The target was probable terpene synthase 11 from Oleaceae, or possibly one domain of it.

Target sequence: MDKTICSKGIEELQERTRNALQRALDPMAAMELIDTLQWLGIAYNYEEEIDSWLNKLINWDAGDDLHATALRFRLLRTDGFPVSCDVFKKFMEKNGKFKESISQDTRGLLSLYEASSLGASGEDILLKP

Starting minibinder: MSFKDLSDEEYKELRWYLFLAVAEEAEAYMKSKGYTIDDDDEEFILFLEIAKEYKKKWLRKLR

Structure prediction before any mutation:
């Protein structure tokens, strides 16, 4: 109880979180942490650190990972960076449906669903869950 | 619930207290599983992720 993170005060918790952002090992780890901080409502405290990572994400290749692609898309779009829906084409068949291997990717599909909430207006590919 | 009368600083402080409420539950849960969160960044990040899940649970209750 005496050694709890919460009992040490707000400033200590803020510093631990900032250090975790700065020490993230790769862009995937950074994106997951940024998403968590946004959900918790405390991301506004780390704008400088988050902006640094977002600028790195502009040129970062998420590869064939649907979760990473969807998360990168959402984080960049939320901060006003233009990201084309074309990044999702490699996960789809030419009939517009997602590839069979993707149907088993629960984590990736959830991330895509969250990204589609941002692009509901006029973007059919994000509305096909 | 509207907070139209809050200053920017008061709103930020409220968000921190709401975060601390879910963070206390997340820390208690992790300690019940034998984690010590002071050890490294991986356990700290897990703590934050668990706090996110508690916040999702709270938001469902508010609706």

Every structure and outcome here was computed, and no binding was measured.

## Mutant 1: E27I and K52F

Binder E27, in the first helix, lay against target T4 and I5 and hydrogen-bonded to the backbone of I5 and C6. Binder K52, in the second helix, formed a salt bridge with target D35 and rested on T36, W39 and L40. With E27I and K52F, the modelled interface deteriorated sharply, and no reliable placement emerged. Neither hydrophobic replacement could supply the original polar bonds, so either may have been responsible.

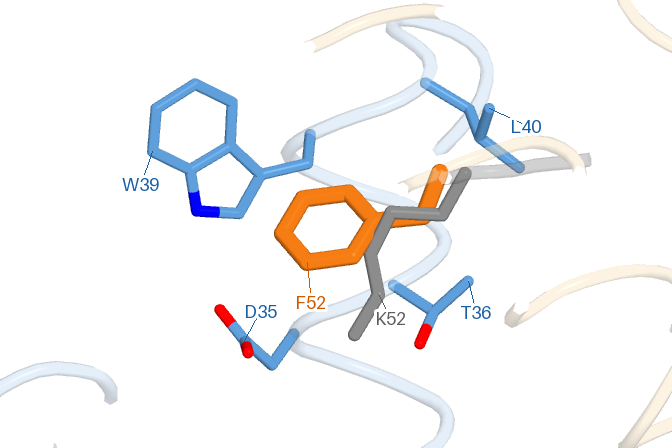
K52F beside target D35, T36, W39 and L40, with the old side chain gray, the new one orange and target residues blue. Only one of the repeated predictions is pictured each time, with dashes for its possible hydrogen bonds; the text counts only contacts that most of the models share.

## Mutant 2: F3R, A23I and D38Y

Binder F3 had no consistent partner, A23 grazed target C6, and the loop residue D38 paired with target K8. The modelled interface improved, making this mutant the baseline.

The binder shifted, and its K12 and R15 left target Y44. Its I23 and F47 now met target L13, Y38 formed a backbone hydrogen bond with target R16, and R3 only brushed target P129. Better hydrophobic cover of L13 may have helped, though no change was tested alone.

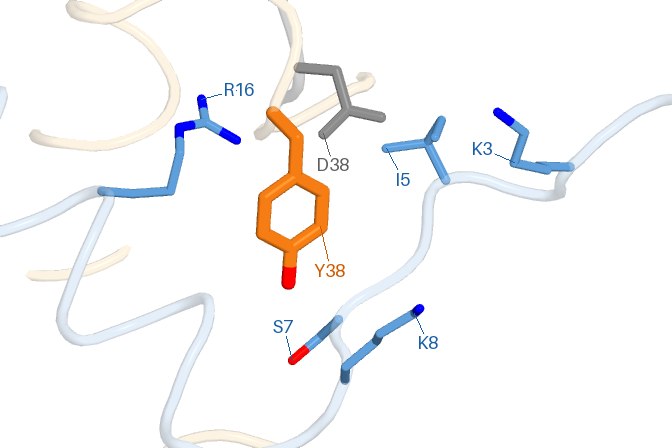
D38Y with target K3, I5, S7, K8 and R16.

## Mutant 3: D41Y and F44Y

In the second helix, binder D41 formed a salt bridge with target R23, while F44 lay across target L13, R16 and T17. Two tyrosines in their place made the modelled interface much worse, and the baseline stood.

In a shifted pose, Y41 hydrogen-bonded to the backbone of target A20, and Y44 to target T17 and the backbone of L13. These bonds apparently could not offset the loss of the salt bridge and of binder L48's contact with target L40.

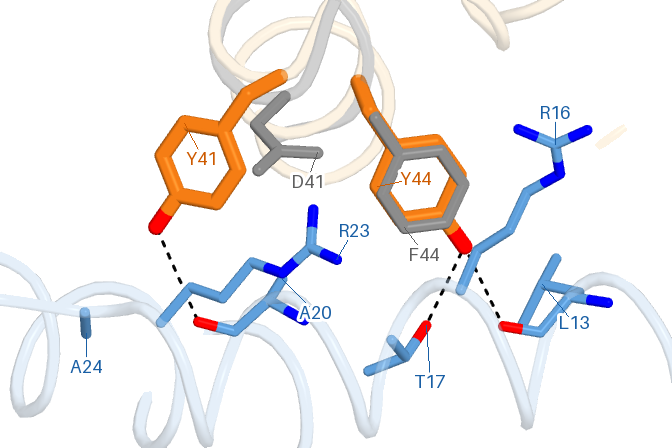
F44Y and D41Y with target L13, R16, T17, A20, R23 and A24.

## Mutant 4: R15H and F19Y

Both changes fell in the first helix, where binder R15 had no lasting contact and F19 sat against target L40 and I42. An improvement in the modelled interface followed, and both were carried forward.

H15 remained unengaged, and Y19 kept the same hydrophobic partners. Further along the helix, binder L20 and E24 gained target I5 and E27 gained C6, while contacts with target I10 and L13 were lost. The helix may have settled more favorably, but the contacts offered no clear explanation.

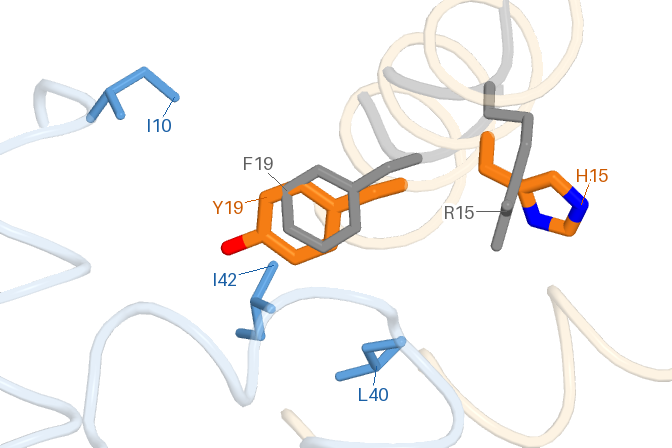
F19Y and R15H with target I10, L40 and I42.

## Mutant 5: E27M and E49F

Binder E27 now touched target C6 and hydrogen-bonded to both the backbone and side chain of S7. Binder E49 only skimmed target T36. The modelled interface deteriorated greatly, so neither change was kept.

M27 turned to target L13, and F49 met target E32. Binder K31 also lost its hydrogen bond to target S7, and L20 and E24 left I5. Methionine could not replace the carboxylate's bonds, which probably loosened the hold on the target's N-terminal loop.

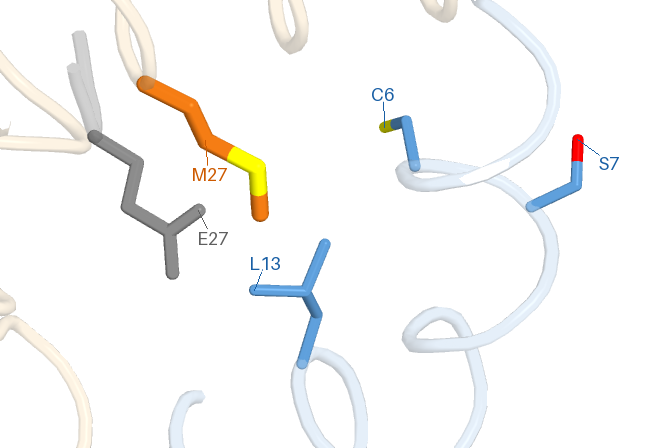
E27M with target C6, S7 and L13.

## Mutant 6: Y38R and F47H

Binder Y38 leaned on target K8 and L13 while its backbone bonded to R16; F47 lightly touched target C6 and L13. This pair brought a severe deterioration in the modelled interface, leaving the binding position uncertain. An arginine near target K8 and R16 could have been repelled, and histidine offered L13 a more polar neighbor.

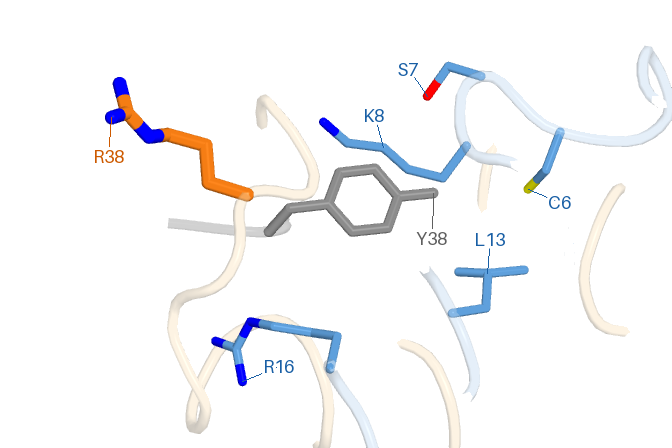
Y38R, overlaid on the baseline pose, with target C6, S7, K8, L13 and R16.

## Mutant 7: I23T, I37T, D40T and K55R

Binder I23 touched target C6, I37 had no stable contact, and D40 made a backbone hydrogen bond with target R16. Binder K55 hydrogen-bonded to the backbone of target W39 and L40. The modelled interface fared far worse than the baseline's.

T40 and R55 preserved those bonds, but neither T23 nor T37 held the target. The binder moved, reaching target Y44, E123 and L127 while giving up contacts with I5 and the backbone of S7. Losing hydrophobic bulk at binder position 23 was one plausible cause.

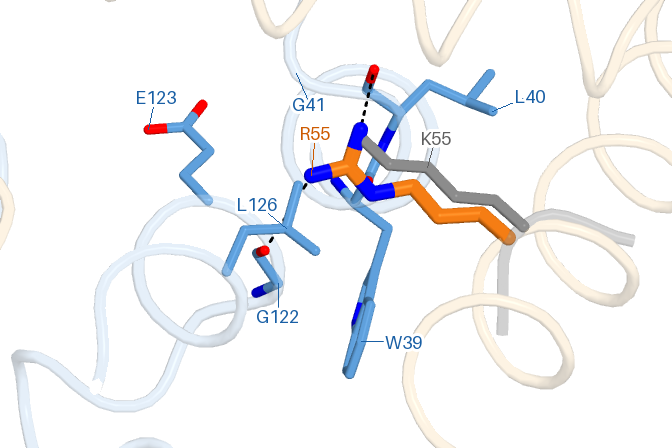
K55R with target W39, L40, G41, G122, E123 and L126.

## Mutant 8: E24D and Y38D

Binder E24 rested against target I5, and Y38, which here reverted to aspartate, covered target K8 and L13. The modelled interface deteriorated markedly, and the mutant was dropped.

D24 merely grazed target C6. D38 retained the backbone bond to target R16 but lacked the ring's other contacts, and binder E27 lost its bonds to target S7. The smaller side chains seemed to leave this end of the site poorly supported.

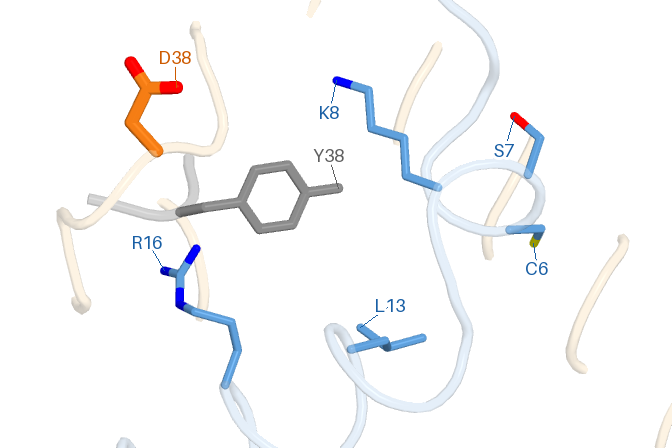
Y38D with target C6, S7, K8, L13 and R16.

## Mutant 9: K31N, D41E, F44W and K52R

Binder K31 hydrogen-bonded to target S7, D41 paired with target R16 and R23, and F44 lay on target R16, T17 and A20. Binder K52 bridged to target D35 beside T36 and W39. Together these changes caused a large deterioration in the modelled interface, with no dependable pose. Three conserved charge or aromatic character, suggesting that length and shape also mattered, although K31N could have contributed.

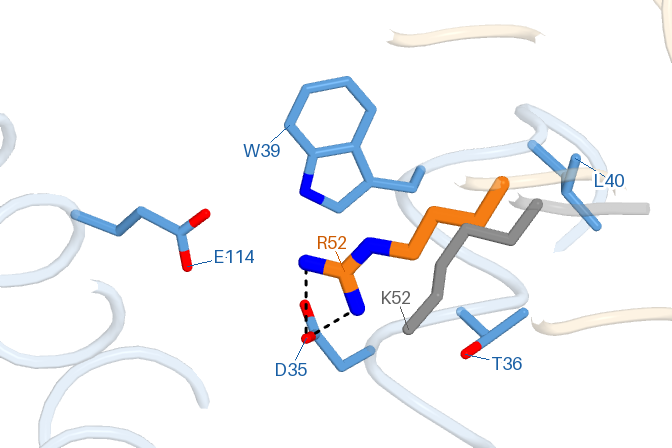
K52R with target D35, T36, W39, L40 and E114.

## Mutant 10: L20I and L48M

Binder L20 contacted target I5, and binder L48 contacted target L40. Although both positions stayed hydrophobic, the modelled interface deteriorated steeply and the binder could not be placed with confidence. Isoleucine branches closer to the backbone and methionine is longer and more flexible, so either might have upset a close fit.

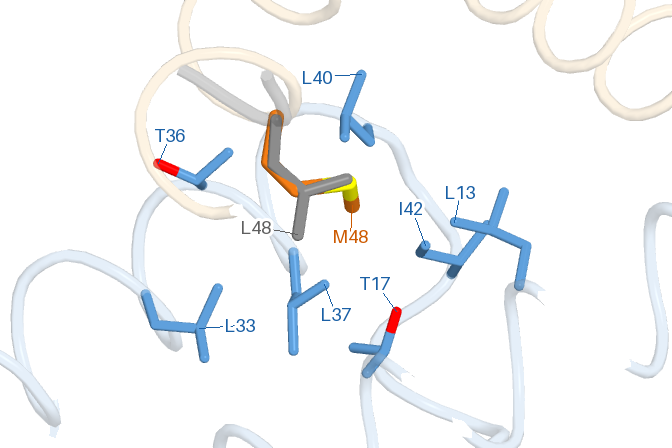
L48M with target L13, T17, L33, T36, L37, L40 and I42.

## Mutant 11: S2K, S7T, E49F and K55M

Binder S2 and S7 had no regular partners, E49 skimmed target T36, and K55 bonded to the backbone of target W39 and L40. Here the modelled interface improved, and all four changes entered the baseline.

K2 and T7 stayed clear of the target. F49 spread over target E32, L33 and T36, and M55 lay against target L40. Binder H15 now hydrogen-bonded to the backbone of target W39 and G41, apparently taking over the lysine's role, although binder F44 left target A20 and L48 drew back from L40. Broader nonpolar contact probably helped. The success of E49F in this combination also pointed to E27M as the likelier problem in mutant 5.

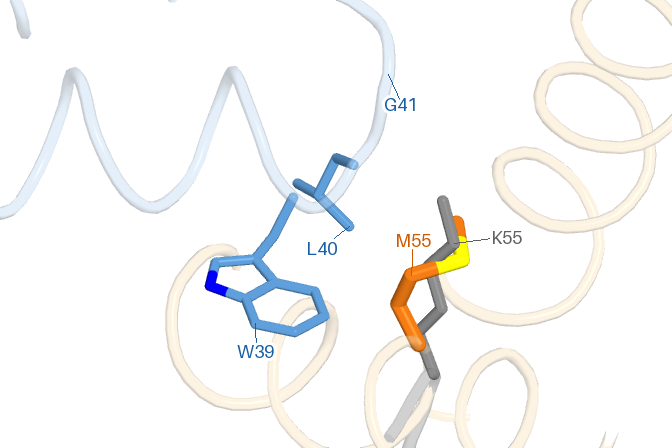
K55M with target W39, L40 and G41.

## Mutant 12: E27D, A51L and K56L

Binder E27 held target C6 and S7, A51 sat against target L40, and K56 lay along target W39. The modelled interface became far poorer, yielding no trustworthy pose. Aspartate kept the charge but may have fallen short of S7, while leucine at binder position 51 may have crowded L40.

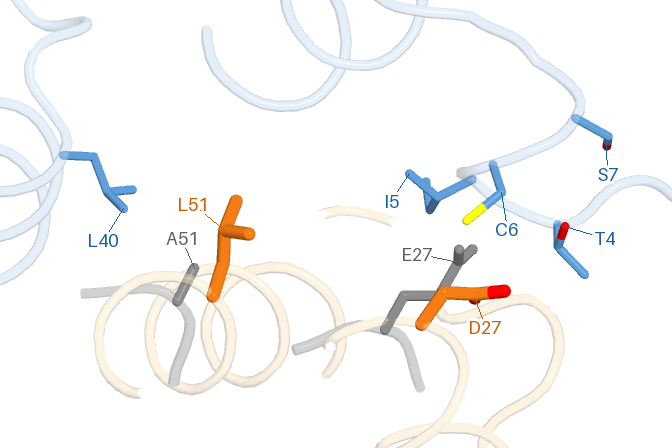
E27D and A51L with target T4, I5, C6, S7 and L40.

## Mutant 13: H15F, D41E and K52L

Binder H15 touched target L40 and G41 and bonded to the backbone of W39 and G41. Binder D41 and K52 formed salt bridges with target R16 and D35, respectively. The result was a major deterioration in the modelled interface and an unresolved placement. Phenylalanine lacked histidine's hydrogen-bonding nitrogens and leucine lacked lysine's charge, possibly weakening neighboring anchors together.

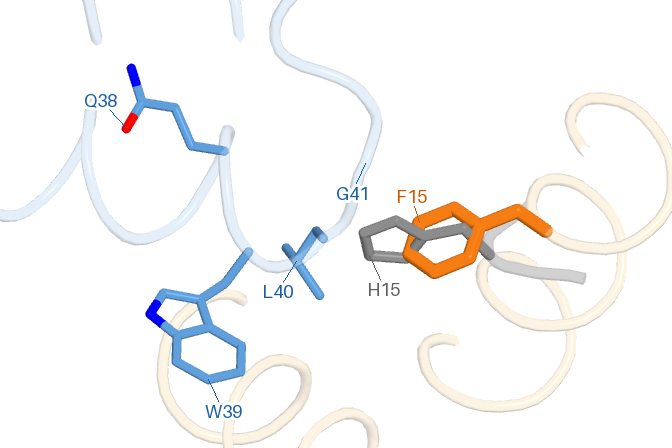
H15F with target Q38, W39, L40 and G41.

## Mutant 14: E24R and F47M

Binder E24 lay against target I5, and F47 brushed target C6 and L13. The modelled interface was essentially unchanged, so the baseline remained.

R24 still met I5, and M47 still grazed L13. Binder I45 gained target A20, while I23 and A51 lost target C6 and L40, respectively. Tolerance of the charge reversal, considered beside E24D, suggested that reach mattered more than charge at position 24.

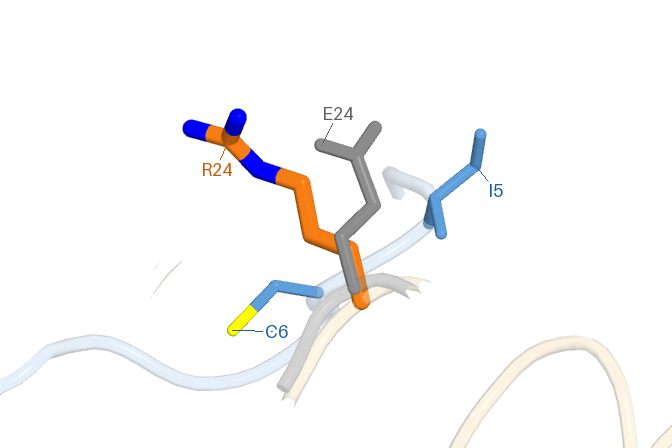
E24R with target I5 and C6.

## Mutant 15: A21L and I23V

Binder A21 made no persistent contact, while I23 touched target C6. These changes left the modelled interface about level and were not adopted.

L21 stayed out of the interface. V23 reached target C6 and L13, and binder F47 also settled against L13. Valine resembles threonine in shape, so the contrast with mutant 7 hinted that position 23 needed nonpolar character more than size.

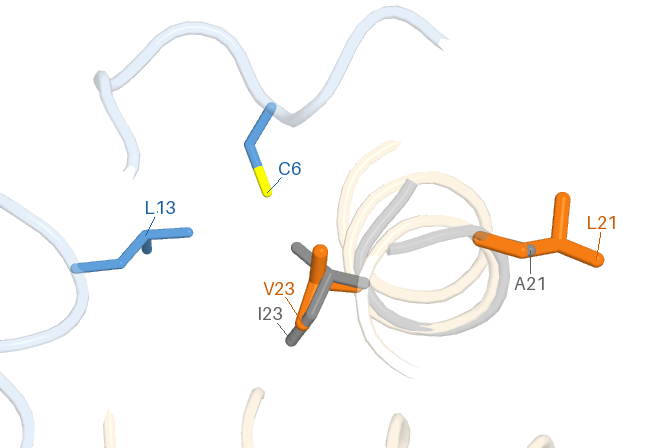
I23V and A21L with target C6 and L13.

## Mutant 16: F44M, L48V and K52R

Binder F44 rested on target R16 and T17, and L48 lightly contacted target T17, L33, T36 and L40. Binder K52 paired with target D35 alongside T36 and W39. The modelled interface deteriorated heavily, and no convincing pose was found. Removing a ring and shortening the leucine may have left gaps, while arginine may have fitted poorly in the lysine's place.

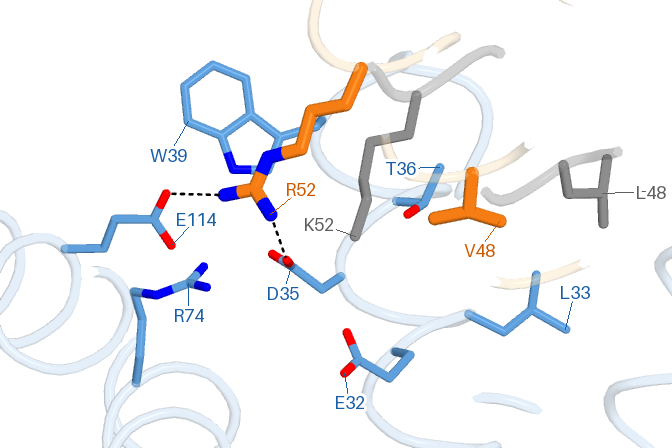
K52R and L48V with target E32, L33, D35, T36, W39, R74 and E114.

## What the target favors

The best design was mutant 11, which combined S2K, F3R, S7T, R15H, F19Y, A23I, D38Y, E49F and K55M. Its modelled interface was confidently placed and greatly improved over the start.

Final sequence: MKRKDLTDEEYKELHWYLYLAVIEEAEAYMKSKGYTIYDDDEEFILFLFIAKEYMKKWLRKLR

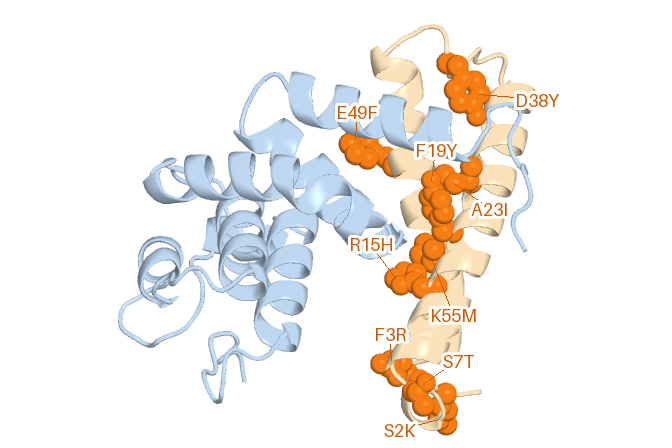
The final complex, with the target pale blue, the binder pale orange and side chains that differ from the start as orange spheres.

The predictions favored a binder that held both the target's N-terminal loop and its helical surface around W39 and L40. At the loop, they favored binder E27 and K31 bonding to target S7, a nonpolar residue at 23 beside target C6, and a long side chain at 24 against target I5. Nearby, binder Y38 covered target K8 and L13, F44 lay on R16 and T17, and D41 paired with R16.

Around target W39 and L40, the predictions favored nonpolar contact from binder Y19, a small A51 and M55, with H15 bonding to the target backbone. Binder F49 extended the contact to target L33, and K52 supplied the salt bridge to target D35.

The models argued against replacing binder E27, D41, F44, L48 or K52, even with close relatives, and against a charged residue at 38. Because changes always came in groups, these preferences remained inferences about individual positions.